Side-chain swaps in a minibinder against a gammaproteobacterial glycosyltransferase

The covered surface of the target, a family 2 glycosyltransferase from Gammaproteobacteria, consists of the strand that ends the modelled chain, a neighbouring strand, two flanking helices and nearby loops. It mixes hydrophobic side chains with several arginines. The binder has 82 residues. All structures and binding outcomes here are computed predictions, with no affinity measurements behind them.

Target sequence: MRCALVIPTRNAGAHLDRLLPALAAQRRQPDSILVVDSRSSDDTVERFRAFGARVEVIEPASFNHGGTRRWASQQVEADALVYLS

Starting binder sequence: QRADVIVFGKGPEFDLEEVFKQAEKHSSKFEDEKYVVIAVQRKDGTTELYIVPEEEADEKYDEIYEELEEDDTIALLEYKEN

This is the structural model for those sequences.
Amino acid sequence: MRCALVIPTRNAGAHLDRLLPALAAQRRQPDSILVVDSRSSDDTVERFRAFGARVEVIEPASFNHGGTRRWASQQVEADALVYLS
Amino acid sequence: QRADVIVFGKGPEFDLEEVFKQAEKHSSKFEDEKYVVIAVQRKDGTTELYIVPEEEADEKYDEIYEELEEDDTIALLEYKEN
Repeated sequence: MRCALVIPTRNAGAHLDRLLPALAAQRRQPDSILVVDSRSSDDTVERFRAFGARVEVIEPASFNHGGTRRWASQQVEADALVYLS
Repeated sequence: QRADVIVFGKGPEFDLEEVFKQAEKHSSKFEDEKYVVIAVQRKDGTTELYIVPEEEADEKYDEIYEELEEDDTIALLEYKEN
């Protein structure tokens, strides 16, 4: 079963110090990671890309959880989608 | 409703393997209906699962999201149609 991990984000900052190691340590690795960034002003995008994630930047006014989740589902090929906030 | 609260994983983040395992364990109740699984990891490391019909997912997610405390994590799992 292929799993796509979708992460909406903005200015994640210090949270990435916890999140990224936790993702790397998963016993079940996602087959792909798509980050939907609401125009971060810190190093969030750079750090996700360095981790190996695909990052799509959107305007903050365009963001809502349901709409973003449905859009992201169309951007990935997977059997399951995990939308992680 | 008591069947959907599962305690697993100790640490700051989700264990995806365990979330999928628990979701599969409970999804047999929904074989003829599309559903989503919402998992909340609390600061103390406990994880709570909510399994709801797909048409209720946005409302339930927003309800839980509004009540999250700092450092809580929320994830929504859905199976894509083939």

At the outset, the binder's fourth strand pairs with target L81 to S85. Its first helix and the preceding loop lie by target Q26 to R28, and its second helix faces target H65, R69 and R70. Each round makes several swaps in the parent sequence, meaning the best design so far. Swaps always refer to binder residues.

Round 1 makes D58A and K80V. Binder D58 forms salt bridges with target R69 and R70, while K80 hydrogen-bonds to the backbone of target S73 and V76 and rests on A78 and D79. Predicted binding is much weaker. The alanine makes no lasting contact, and the valine keeps a backbone bond to target D79 but packs only on D79 and A80. Losing polar contacts at both sites is a likely cause, though their shares cannot be separated.

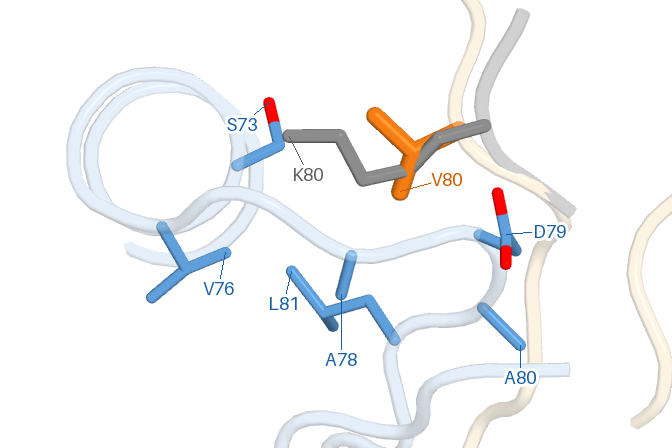
K80V beside target S73, V76 and A78 to L81, with the old side chain gray, the new one orange and target residues blue. The close-ups each come from a single predicted structure, whose polar contacts are dashed; only those that persist from model to model count as bonds in the text.

Round 2 combines L16I, A75M and K80L. Binder L16 touches target Q26, A75 touches target L84, and K80 holds the loop contacts just described. The design ranks better and becomes the parent sequence. The isoleucine still meets target Q26, the methionine spans V82 and L84, and the leucine covers A78 to L81. Binder F14 also gains target L19, A22 and L23. Broader hydrophobic packing probably outweighs the lost lysine hydrogen bonds, but no single swap can take the credit.

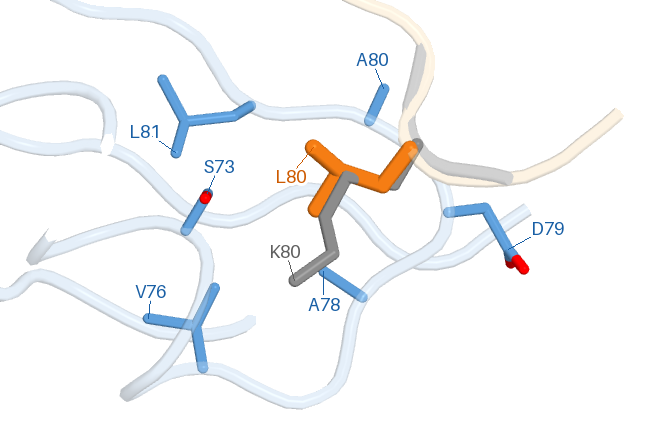
K80L with target S73, V76 and A78 to L81.

Round 3 tests F14L and L76K. Binder F14 lies against target L19, A22, L23, Q26 and L84, and L76 lies against target R69. Predicted affinity is lower. The leucine at 14 no longer packs on target L19, L23 or Q26, and the lysine sets a positive charge beside R69. Both reduced packing and repulsion plausibly contribute.

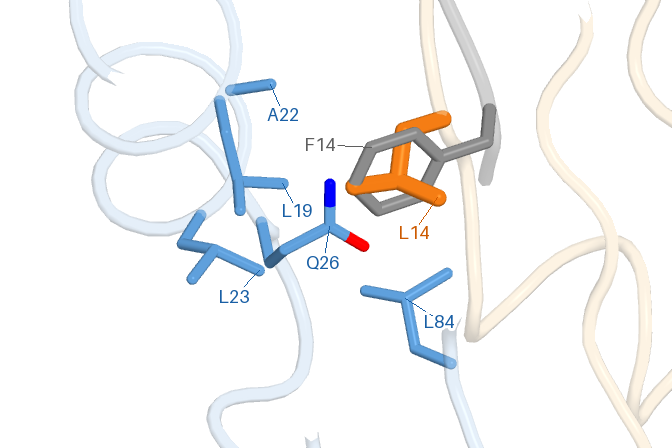
F14L among target L19, A22, L23, Q26 and L84.

Round 4 introduces I16M, F20N and L80F. Binder I16 contacts target Q26, F20 covers target M1, C3, A80 and V82, and L80 covers target A78 to L81. The variant ranks far worse. The methionine only grazes target Q26, the asparagine finds no stable partner, and the new phenylalanine trades A78 for S73. Binder F14 also leaves the target helix. A small polar residue at 20 seems poorly suited to the hydrophobic patch beneath it.

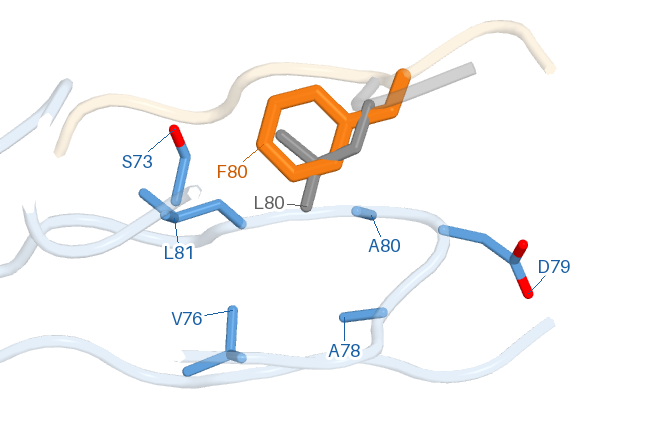
L80F against target S73, V76 and A78 to L81.

Round 5 makes E17W and Y61M. Binder E17 rests on target R28, while Y61 packs on target H65 and Y83 and hydrogen-bonds to S85. By the model, this design is less likely to bind. The tryptophan still touches only target R28, and the methionine loses all the tyrosine's contacts. Binder Y65 picks up hydrogen bonds to target H65 and S85, which apparently do not make up for the missing ring.

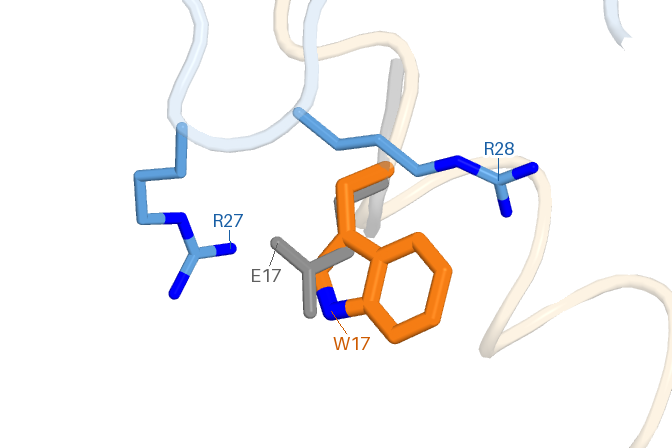
E17W next to target R27 and R28.

Round 6 pairs D15S with L76M. Binder D15 has a salt bridge to target R27, and L76 packs on target R69 while its backbone pairs with Y83. The swaps are predicted to be tolerated, with about the same rank, and the parent sequence stays. The methionine preserves both of the leucine's contacts. The salt bridges from binder positions 15 and 78 disappear, suggesting that these are dispensable here or offset by new packing of binder Y61 on target R69.

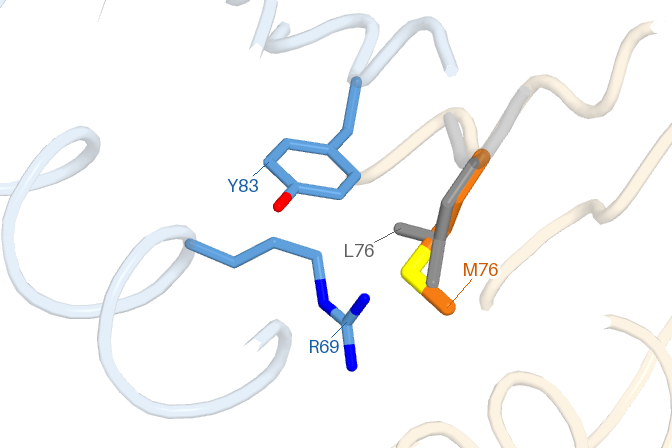
L76M beside target R69 and Y83.

Round 7 brings D44S, Y61F and Y65S. Binder D44 has no persistent target contact, Y61 meets target H65, Y83 and S85, and Y65 leans on target H65. Predicted binding is stronger, and all three swaps are carried forward. The phenylalanine keeps target H65 and Y83, neither serine engages the target, and binder T73 now touches target L84. The hydroxyl at 61 thus appears unnecessary, although the contacts do not clearly explain the gain.

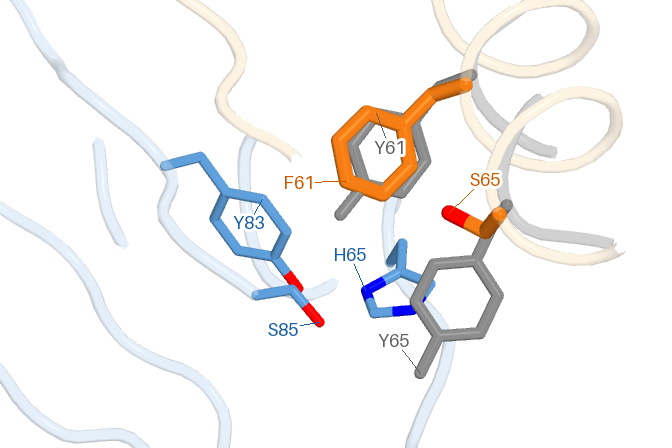
Y61F and Y65S with target H65, Y83 and S85.

Round 8 tries E18Q, F61D and L80Y. Binder E18 pairs with target R27, F61 packs on target H65 and Y83, and L80 lies along target A78 to L81. Predicted affinity is much lower. The glutamine loses the salt bridge, the tyrosine packs only on target D79 and L81, and binder D71 lets go of target R18. The aspartate does form a salt bridge with target R69, but this is probably a poor exchange for aromatic packing.

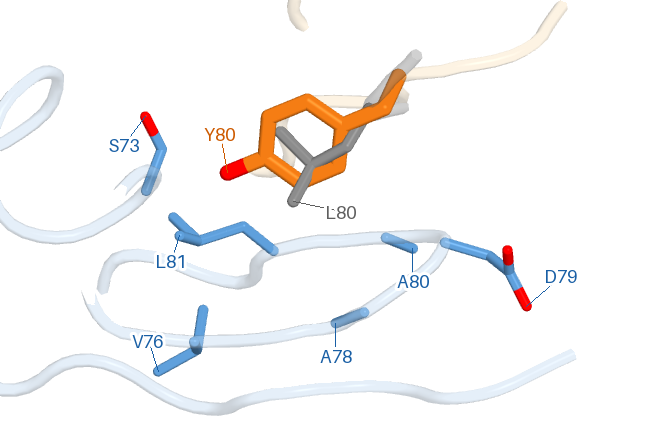
L80Y near target S73, V76 and A78 to L81.

Round 9 makes E17A, F20A and I74R. In this parent, binder E17 contacts target R27 and R28, F20 covers the patch around target C3 and V82, and I74 pairs with target S85. The combination is predicted to be severely damaging. The pose shifts, with binder A3 now bonding to the backbone of target D79 and L81. The alanine at 17 retains only target R28, the one at 20 scarcely reaches M1 and C3, and the arginine has no steady partner. Several anchors seem to have gone at once.

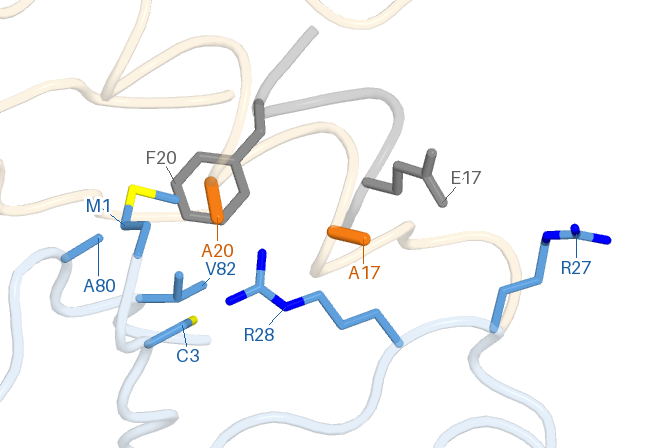
F20A and E17A with target M1, C3, R27, R28, A80 and V82.

Round 10 combines I74L, M75F and L80W. Binder I74 meets target S85, M75 spans target V82 and L84, and L80 covers target A78 to L81. The design ranks far worse. The model cannot place it with confidence, so no new contacts can be assigned. Two bulky rings along the paired strand and its adjoining loop may crowd the interface.

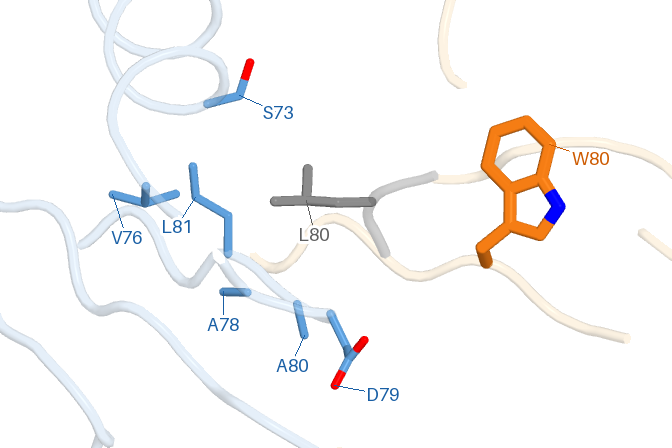
L80W laid onto the earlier design's pose, with target S73, V76 and A78 to L81.

Round 11 introduces F61G, I74V and L77Q. Binder F61 packs on target H65 and Y83, I74 pairs with target S85, and L77 only brushes target A80 to V82. Binding is much less likely, by the model, and no reliable pose emerges. Glycine removes the ring and tends to destabilize helices, while glutamine may disturb the strand's hydrophobic packing, but neither explanation can be checked against contacts.

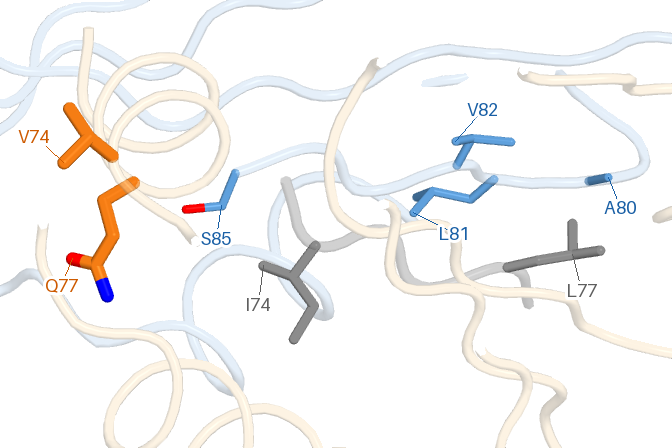
L77Q and I74V superposed on the earlier design's pose, with target A80, L81, V82 and S85.

Round 12 tests I16F and E78M. Binder I16 touches target Q26 and R28, and E78 combines a salt bridge to target R69 with a backbone bond to L81. Predicted binding is weaker. The phenylalanine reaches further, to target L5, L23, P30 and V82, and the methionine packs on L81. However, the salt bridges from binder positions 78 and 18 are lost. The extra hydrophobic contact apparently fails to compensate.

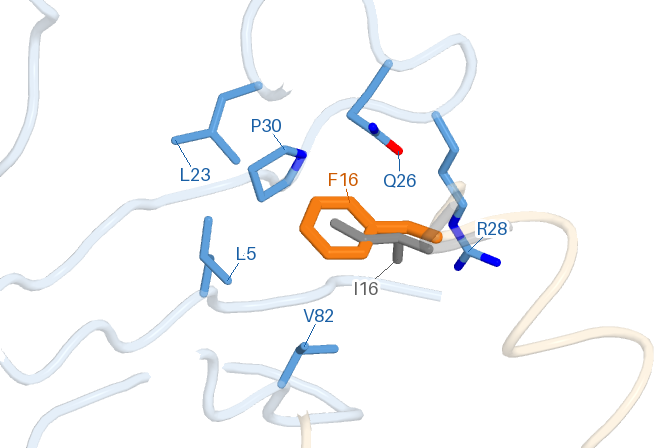
I16F among target L5, L23, Q26, R28, P30 and V82.

Round 13 makes T47I and D72E. Neither binder T47, in the third strand, nor D72, in a loop, has a lasting contact with the target. The pair is predicted to be advantageous and enters the parent sequence. The new residues also stay clear of the target, so contacts do not explain the result. An effect on the binder's own fold is possible, since isoleucine suits strands.

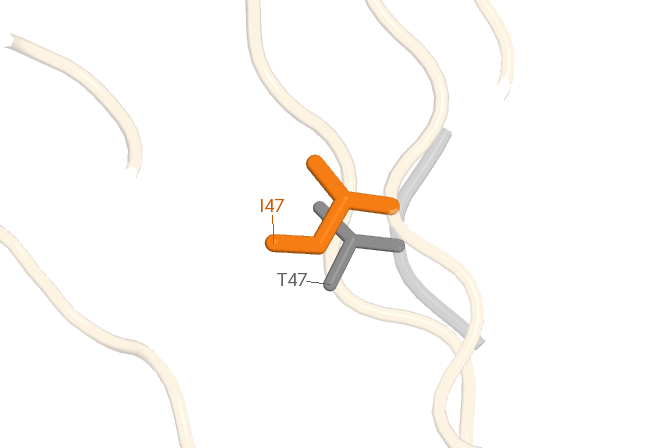
T47I, with no target residue close enough to be drawn.

Round 14 pairs L76F with Y79L. Binder L76 packs on target R69, and Y79 on target M1 and A80. The variant ranks worse. The phenylalanine adds packing on target Y83, but the leucine at 79 makes only glancing contacts and binder E78 loses its salt bridge to target R69. The missing tyrosine packing may be responsible, as may crowding by the new ring.

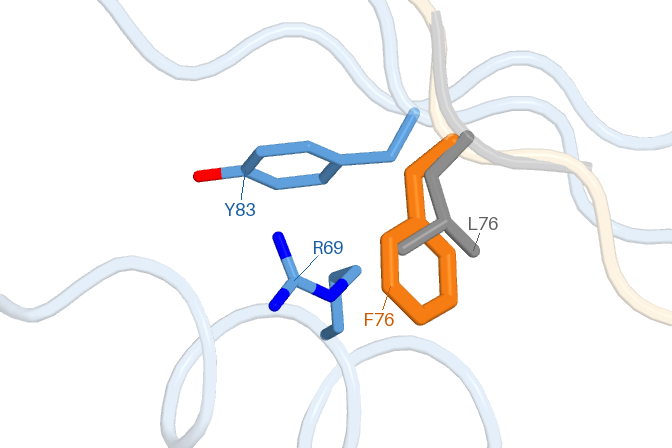
L76F with target R69 and Y83.

Round 15 brings D71Q, L77M and L80Q. Binder D71 forms a salt bridge with target R18, L77 skims target A80 to V82, and L80 covers target A78 to L81. Predicted affinity is lower. The glutamine at 71 loses target R18, the methionine packs on V82, and the glutamine at 80 keeps all the leucine's partners. The cost probably lies in the lost charge pair or in placing an amide against a largely nonpolar surface.

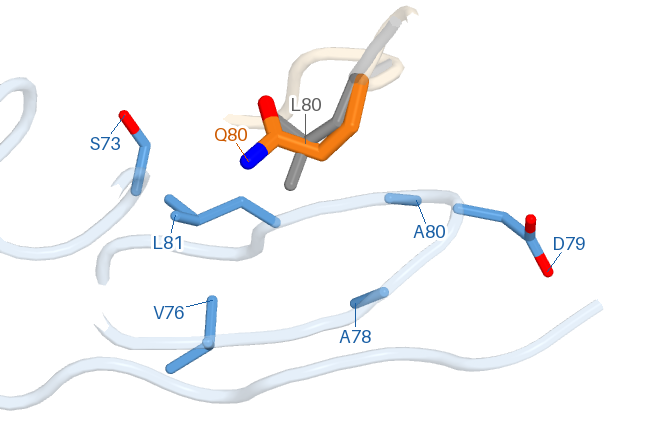
L80Q alongside target S73, V76 and A78 to L81.

Round 16 tries I16W, V36Y and E78M. Binder I16 contacts target L5 and Q26, V36 is marginally in touch with target R69, and E78 forms a salt bridge with that arginine. Predicted binding is far weaker. The tryptophan adds target R28, Q29, P30 and V82, the tyrosine makes no steady contact, and the methionine loses the charge pair. Binder F14 comes off target L19, A22 and L23, so the large ring may gain its contacts at a neighbour's expense.

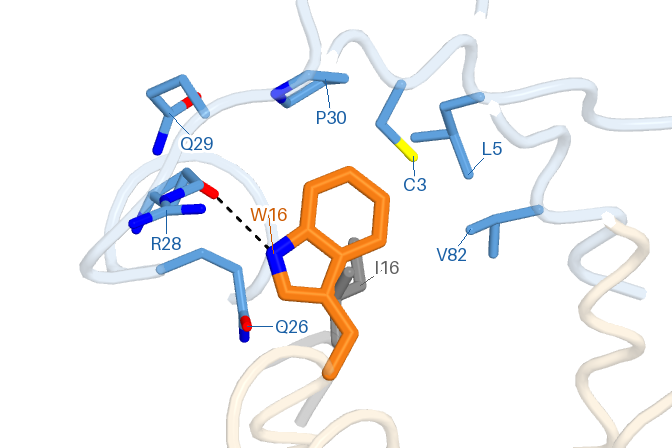
I16W amid target C3, L5, Q26, R28, Q29, P30 and V82.

Round 17 makes F20Y and L76Y. Binder F20 covers target M1, C3, R28, A80 and V82, and L76 rests on target R69. The design is much less likely to bind, by the model. The tyrosine at 20 keeps every partner but target R28, and the one at 76 adds Y83. Salt bridges from binder E17, D71 and E78 vanish. The added bulk and hydroxyls may unsettle a close fit.

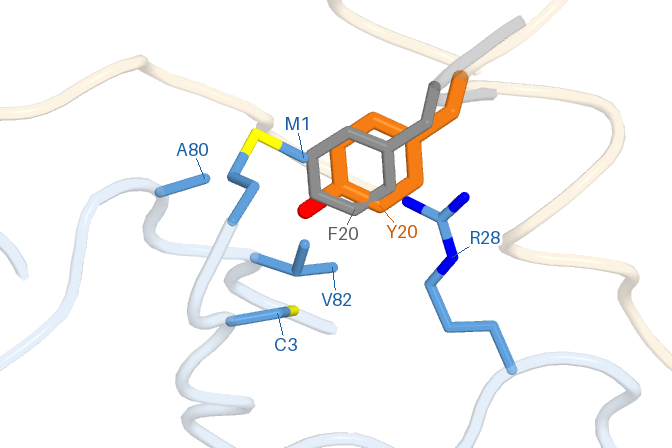
F20Y over target M1, C3, R28, A80 and V82.

Round 18 combines D15E and I16V. Binder D15 pairs with target R27, and I16 packs on target L5 and Q26. These conservative swaps are predicted to be highly damaging. The glutamate bonds to the backbone of target R27 in place of the salt bridge, the valine keeps only a backbone bond to Q26, and binder F14 loses the target helix. Since round 6 tolerates losing this salt bridge, the lost packing is the likelier cause.

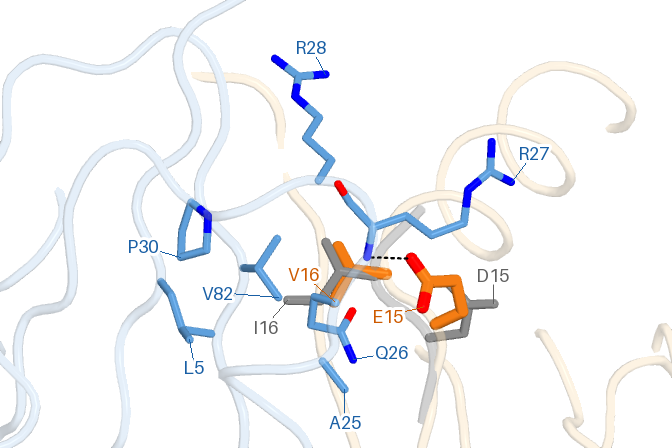
I16V and D15E with target L5, A25 to R28, P30 and V82.

Round 19 introduces F20W, L76M and E78D. Binder F20 sits on the patch around target C3 and V82, while L76 and E78 both contact target R69. The variant ranks far worse. The tryptophan misses target C3 and R28, the methionine keeps the leucine's contacts, and the aspartate retains the salt bridge without packing on R69. Because round 6 tolerates L76M, suspicion falls on the larger ring and the shorter acid.

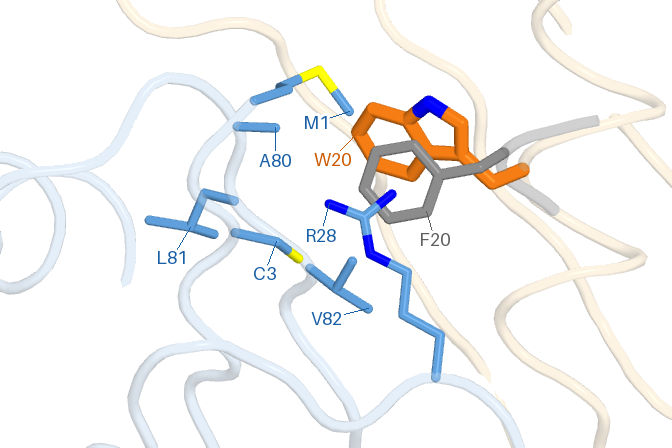
F20W with target M1, C3, R28 and A80 to V82.

The best design overall comes from round 13 and carries L16I, D44S, T47I, Y61F, Y65S, D72E, A75M and K80L. It ranks far better than the start, and its predicted interface is confident.

Final binder sequence: QRADVIVFGKGPEFDIEEVFKQAEKHSSKFEDEKYVVIAVQRKSGTIELYIVPEEEADEKFDEISEELEEDETIMLLEYLEN

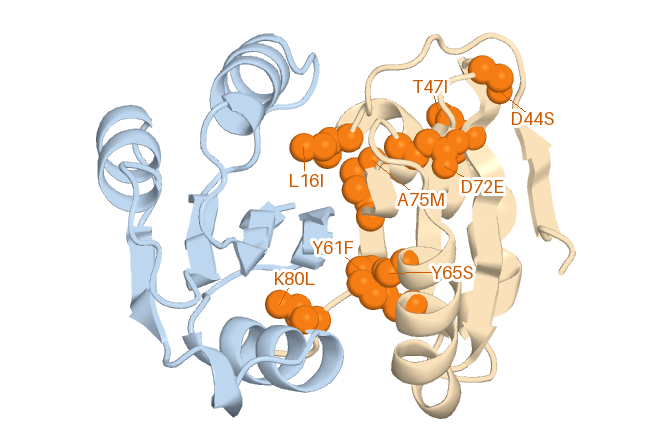
The final complex, with the target pale blue, the binder pale orange and side chains that differ from the start as orange spheres.

Since the swaps come in groups, preferences at single positions remain inferences. The predictions favor a binder strand whose backbone pairs with target D79, L81, Y83 and S85 through positions 80, 78, 76 and 74. Along it, they favor isoleucine at 74, methionine at 75 over target V82 and L84, leucine or methionine at 76 against target R69, tyrosine at 79 and leucine at 80. Around this strand they favor phenylalanine at 14 on target L19, A22 and L23, isoleucine at 16 by target L5 and Q26, phenylalanine at 20 over target C3, A80 and V82, and phenylalanine at 61 on target H65 and Y83.

Acidic residues suit the target's arginines in the model: binder D15, E17 and E18 face R27, D71 faces R18, E78 faces R69, and D58 faces R69 and R70, although not every salt bridge appears essential. The predictions argue against a positive charge beside target R69, against removing the rings at binder positions 14, 20 and 61, and against enlarging F20 or placing aromatic side chains at 16, 76 or 80, even where these reach more of the target.